Side-chain changes in a minibinder against an EthD domain protein

The target was a bacterial EthD domain-containing protein.

Target sequence: MQTEQTLIKLICHFKRKPGLTLEQFRDYYENHHVKLVLELLPHPIDYRRNYRIDDAKFDPFDQHADGEPDYDVITESWYRREDLEEMAVIAARPEIAGPIVADEEEFMDRSATQLMLFEEYGTKGGVGGFRRLPEDALATR

Starting binder sequence: SFPLSPEDKEIYEEIIAEIVELLAELLERGASNEEAEEEVQAFLEEVKEEYPDKPFVVKATEAAAGLYFLIFQLKNDDENNN

The predicted pose of the binder on its target:
Amino acid sequence: MQTEQTLIKLICHFKRKPGLTLEQFRDYYENHHVKLVLELLPHPIDYRRNYRIDDAKFDPFDQHADGEPDYDVITESWYRREDLEEMAVIAARPEIAGPIVADEEEFMDRSATQLMLFEEYGTKGGVGGFRRLPEDALATR
Amino acid sequence: SFPLSPEDKEIYEEIIAEIVELLAELLERGASNEEAEEEVQAFLEEVKEEYPDKPFVVKATEAAAGLYFLIFQLKNDDENNN
């Protein structure tokens, strides 16, 4: 029996390897790392990379003293719950994990990596993504 | 393009099996997400100490552990255990 589909959003924060510009980091990610990941891993429902726009940070709710962000890109990928578990199992295979980690070492500061799971809600269909409320969620808001 | 030797691959696979067992035990006994994170981090420190000469094995282990921990959180939150 097919289980109920619940979409889980994986959000990753990555920071560029010291010495790279934001442009060099983005170009390597888009032209090399994305291709590698999509070749080696099961595809998420969608996969998005959101690169910060350089130099300008104004955040009236975040009073960090140095003003430097903790990341240079936020990535978003969507999975069904069971597909996320399968992706984790496949990603852990040595012939998959090895090449991916090696590629990350070329352009990421892996010590700054953060992975987080989210349930995504939207008022309307999302801009370019899978943004749905559960069918009865609007009745309880 | 595969950087792990056959010996390192076997070591890595044994480590991953241990992570899976650890997380399964933590889920069954109802550990909180905070407690589970501490246990996984302690395990990763043991791996670093046992294999100081195999930094790529350690790095690959850290990546896999992160993904498995996210799966643990998902399952643990469904059962309202923390």

All structures and binding effects here were computed, and none was measured.

The first mutant was E13F, in helix 1 of the binder, where the glutamate had rested against the target's P94. The predicted interaction suffered badly. F13 still touched P94, while the binder's Y68 lost its contact with target V89. The bulky ring may have shifted how the binder sat.

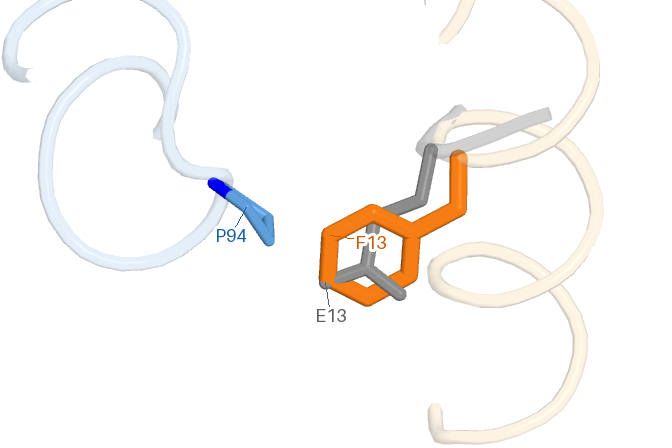
E13F beside target P94, with the old side chain gray, the new one orange and the target blue. The close-ups each come from a single predicted structure, whose polar contacts are dashed; only those that persist from model to model count as bonds in the text.

L74E and D78W came together in helix 3. L74 had packed against target I8, R81 and L117, and D78 had formed a salt bridge with R81. With both introduced, the modelled complex was weaker. E74 kept those neighbors and took over the bridge, W78 lay against R81, and binder F56 lost target G98. Placing a charge beside hydrophobic I8 and L117 was plausibly costly, though the tryptophan could also have been responsible.

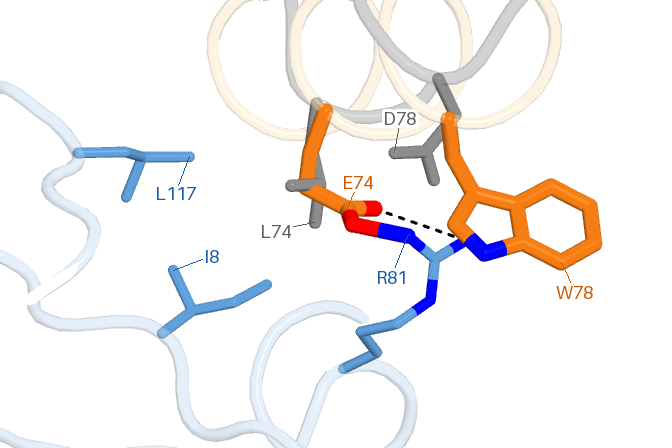
L74E and D78W with target I8, R81 and L117.

Y68W changed a helix 3 tyrosine that had lain on target V89 and A92. It came out as probably looser than the parent sequence in the prediction. W68 kept V89 but lost A92, suggesting that the larger ring fitted this stretch of helix poorly.

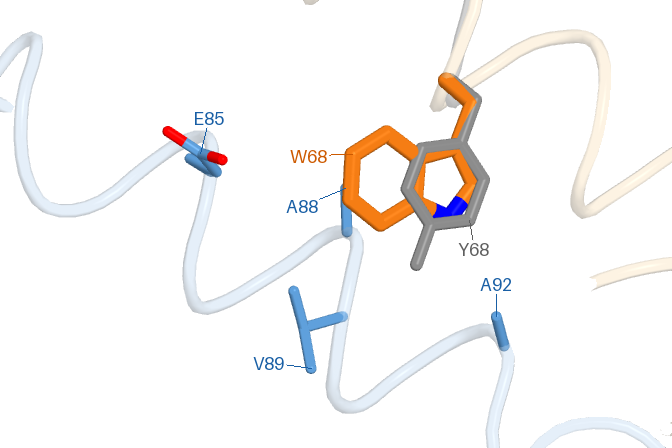
Y68W with target E85, A88, V89 and A92.

I16L altered a helix 1 residue that had only grazed target A92. Mutant and parent were predicted to bind about equally. L16 made fuller contact with A92, and binder Y68 traded target V89 for A88, apparently a rearrangement without net gain. I16 stayed.

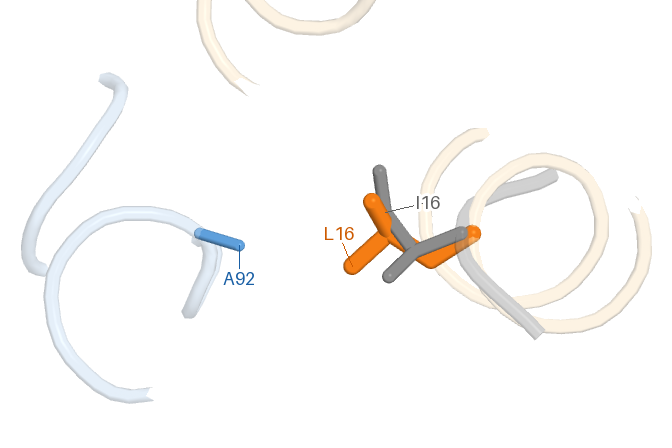
I16L beside target A92.

I71V trimmed a helix 3 side chain that had sat against target L84 and E85. It left the binder stronger by prediction, and became the parent sequence. V71 touched the same residues, so the contacts did not explain the gain. Losing a methyl group may have eased a tight fit.

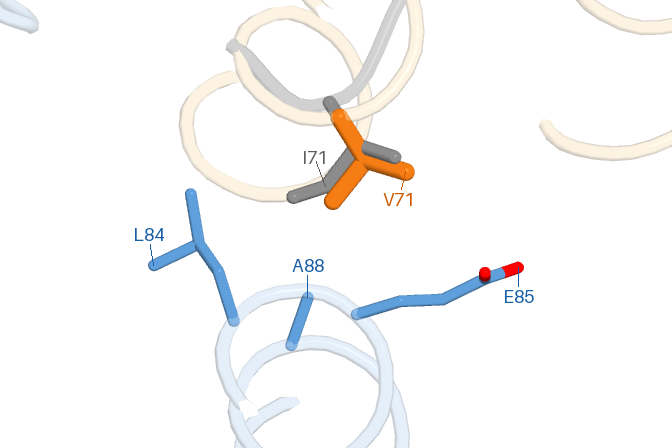
I71V with target L84, E85 and A88.

K59D was paired with L74Y in helix 3. K59 had formed a salt bridge with target E105 and a backbone hydrogen bond to R110, while L74 had contacted I8, L84 and L117. The pair made for a far worse predicted binder. D59 bridged to R110 but put negative charge near E105, and Y74 touched only R81. Charge repulsion and lost hydrophobic packing were both plausible causes.

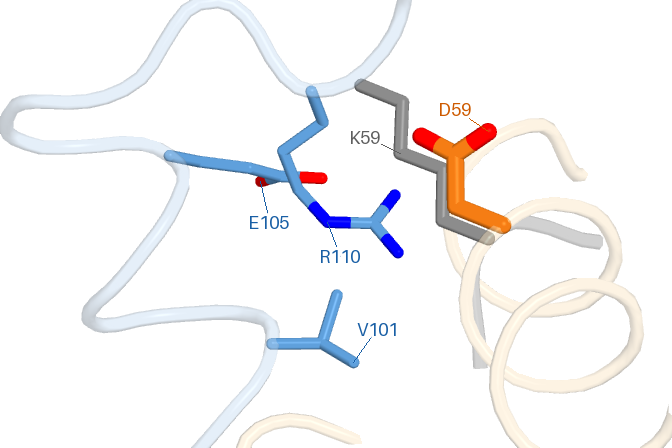
K59D with target V101, E105 and R110.

D78E lengthened the binder acid that had paired with target R81. The computed interaction was essentially unaffected, and D78 stayed. E78 kept the salt bridge and added some packing against the arginine, so either length seemed to fit.

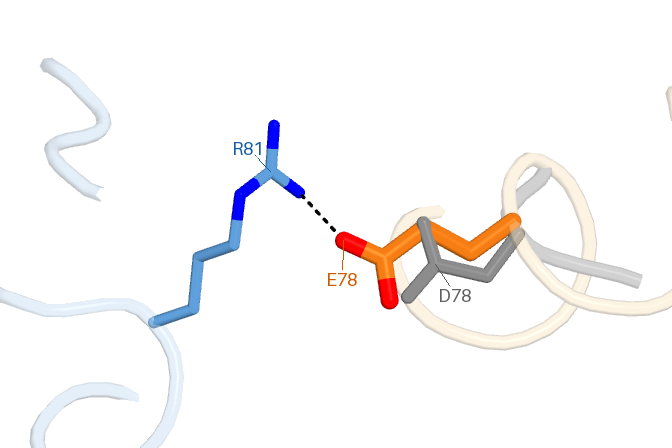
D78E beside target R81.

Y12F removed the hydroxyl from a helix 1 tyrosine that had hydrogen-bonded to the backbone of target A92 and packed against A92 and P94. With this change, the predicted complex was weaker. F12 kept that packing and reached A97, and binder I16 settled onto A92, but the hydrogen bond was gone. The extra nonpolar contact apparently could not replace it.

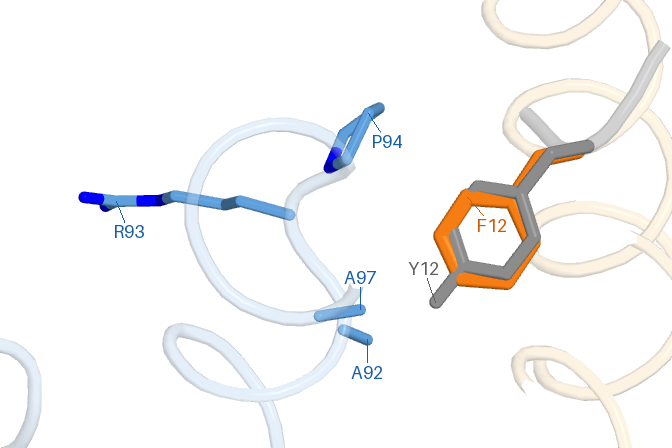
Y12F with target A92, R93, P94 and A97.

F2N and Y68F were made together. F2, in the binder's N-terminal loop, had no lasting target contact, while Y68 had covered target V89 and A92. This mutant was computed to be probably tighter than the parent, and both changes were carried forward. N2 hydrogen-bonded to the backbone of target P94 and touched G98 and P99, and binder P3 gained A102. F68 added A88 to its contacts. A better anchored loop, a better seated ring, or both could have explained the gain.

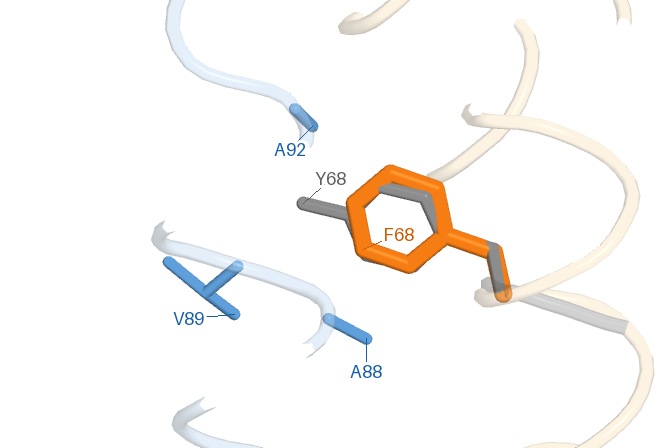
Y68F with target A88, V89 and A92.

A64K and L67Y enlarged neighboring helix 3 residues. A64 had faced target A92, and L67 had nestled against M87, A88 and L115. The mutant was predicted to bind far more weakly than the parent. It could not be placed on the target with confidence, so its contacts were unknown. One or both side chains were probably too large for this close-packed area.

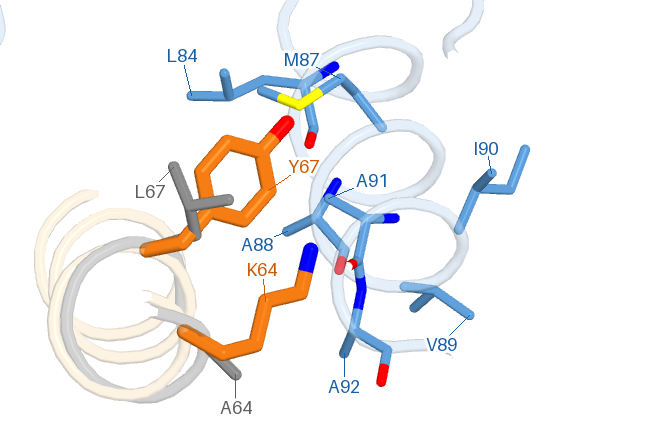
A64K and L67Y laid onto the parent's pose, with target L84 and M87 through A92.

D78S removed the binder charge that had paired with target R81. It left an about equally good binder in the model, and was not kept. S78 scarcely reached R81, so the salt bridge seemed dispensable, as ion pairs exposed to water often are.

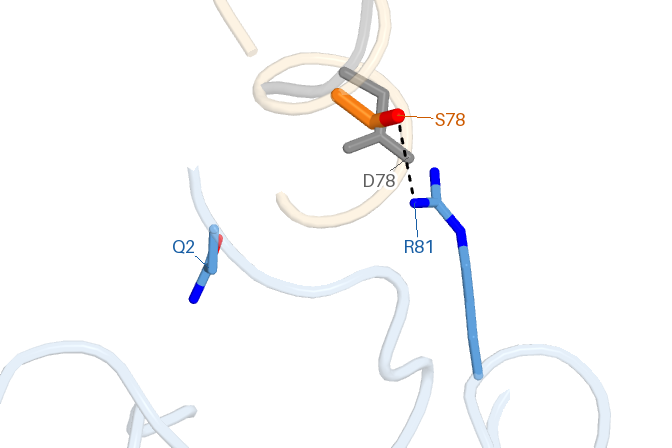
D78S with target Q2 and R81.

K59E came with L67S. K59 had engaged target E105 and R110, and L67 had packed against M87, A88 and L115. Together they made for a worse predicted binder. E59 kept the backbone hydrogen bond and formed a salt bridge with R110, but sat near the like charge of E105. S67 retained only A88, although binder L74 picked up target L84. Both mutants with an acid at 59 had now lost ground, consistent with repulsion from E105, but each carried another change that sacrificed packing.

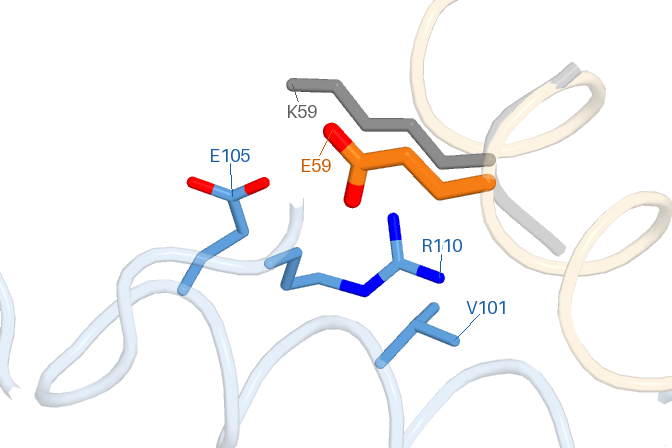
K59E with target V101, E105 and R110.

R29E reversed a charge in helix 1, at a binder residue with no persistent target contact. The modelled interaction was about the same, and R29 stayed. E29 made no steady contact either, which likely explained the indifference.

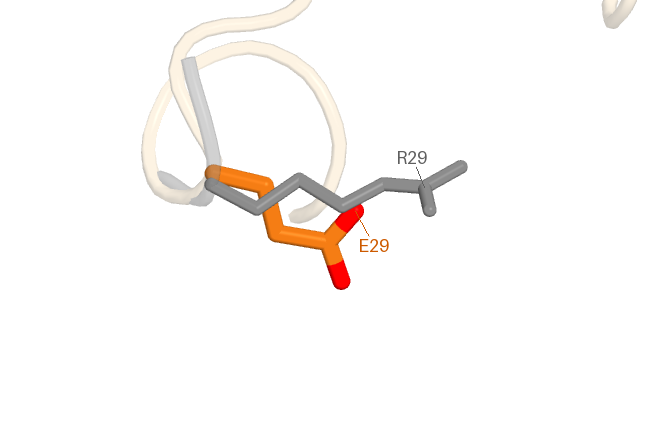
R29E, with no target residue close enough to be drawn.

G66I added a side chain in helix 3, where glycine had just brushed target L115. The predicted complex was no different to speak of, and the change was dropped. I66 did pack against L115, but that contact seemed to add little.

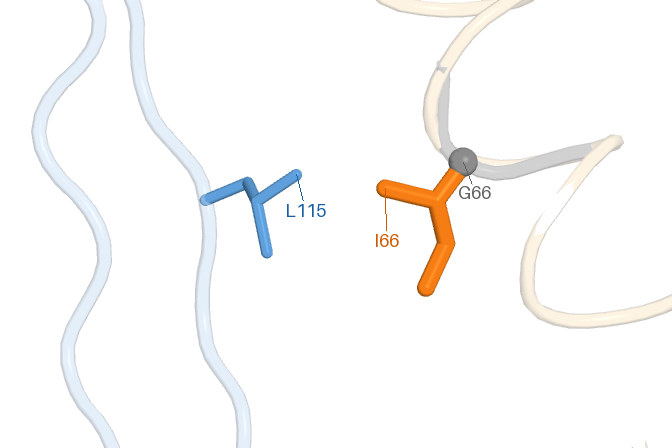
G66I beside target L115.

G66P replaced the same glycine at the fringe of target L115. By prediction, it was probably indistinguishable from the parent, and G66 stayed. P66 had no steady target contact, binder P3 gained target G98, and F56 lost G98 and A102. Proline usually strains a helix, so this tolerance deserved caution.

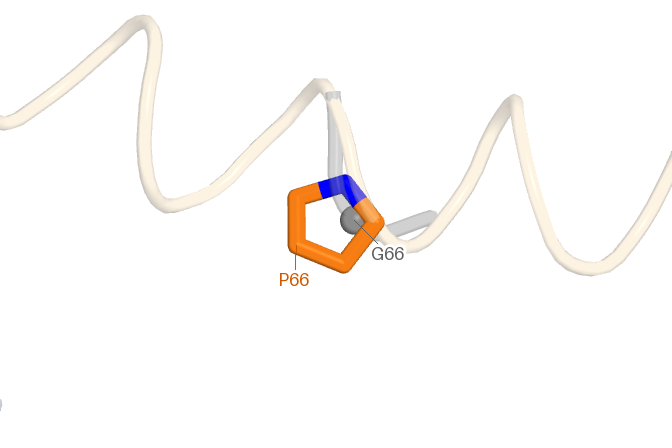
G66P, with no target residue close enough to be drawn.

F68M swapped out the binder ring that had covered target A88, V89 and A92. Mutant and parent were expected to bind about the same, and F68 stayed. M68 only skimmed A92, and the salt bridge between binder K75 and target E85 disappeared. The contacts did not explain the tolerance, but a ring here appeared not to be essential.

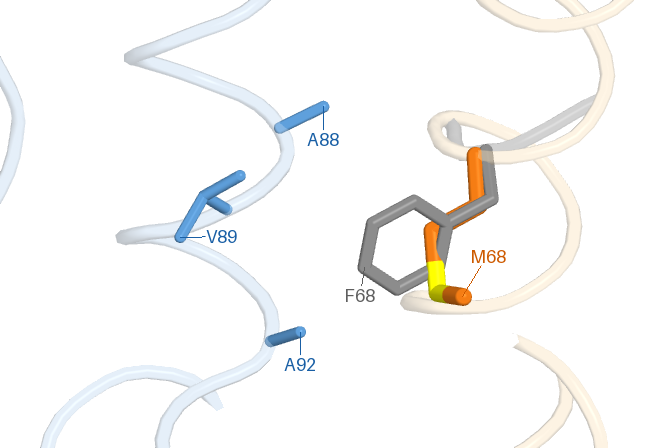
F68M with target A88, V89 and A92.

The best design overall carried F2N, Y68F and I71V. It was predicted to bind better than the starting sequence, with a confidently modelled interface.

Final binder sequence: SNPLSPEDKEIYEEIIAEIVELLAELLERGASNEEAEEEVQAFLEEVKEEYPDKPFVVKATEAAAGLFFLVFQLKNDDENNN

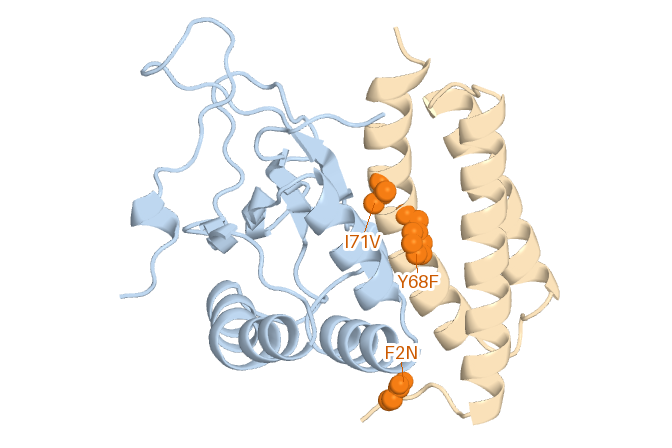
The final complex, with the target pale blue, the binder pale orange and the side chains that differ from the start as orange spheres.

For this target, the predictions favored modest, mostly hydrophobic side chains along binder helix 3, facing the target helix from L84 to A92 and the strand residues I8, L115 and L117. Valine beat isoleucine at 71, and phenylalanine or methionine served at 68. A64, L67 and L74 were best left alone, although they were changed only in pairs. Binder F56 and L70 also supplied packing but were never varied.

Among polar groups, the predictions favored the hydroxyl of binder Y12 against the backbone of target A92. They were also consistent with keeping lysine at 59 beside target E105 and asparagine at 2 beside P94, though neither was tested alone. Binder positions 16, 29 and 66 tolerated the changes tried, and 78 did not need its salt bridge. The things to avoid were phenylalanine at 12 or 13, tryptophan at 68 and, less certainly, acids at 59 or 74, bulk at 64, 67 or 74, and serine at 67.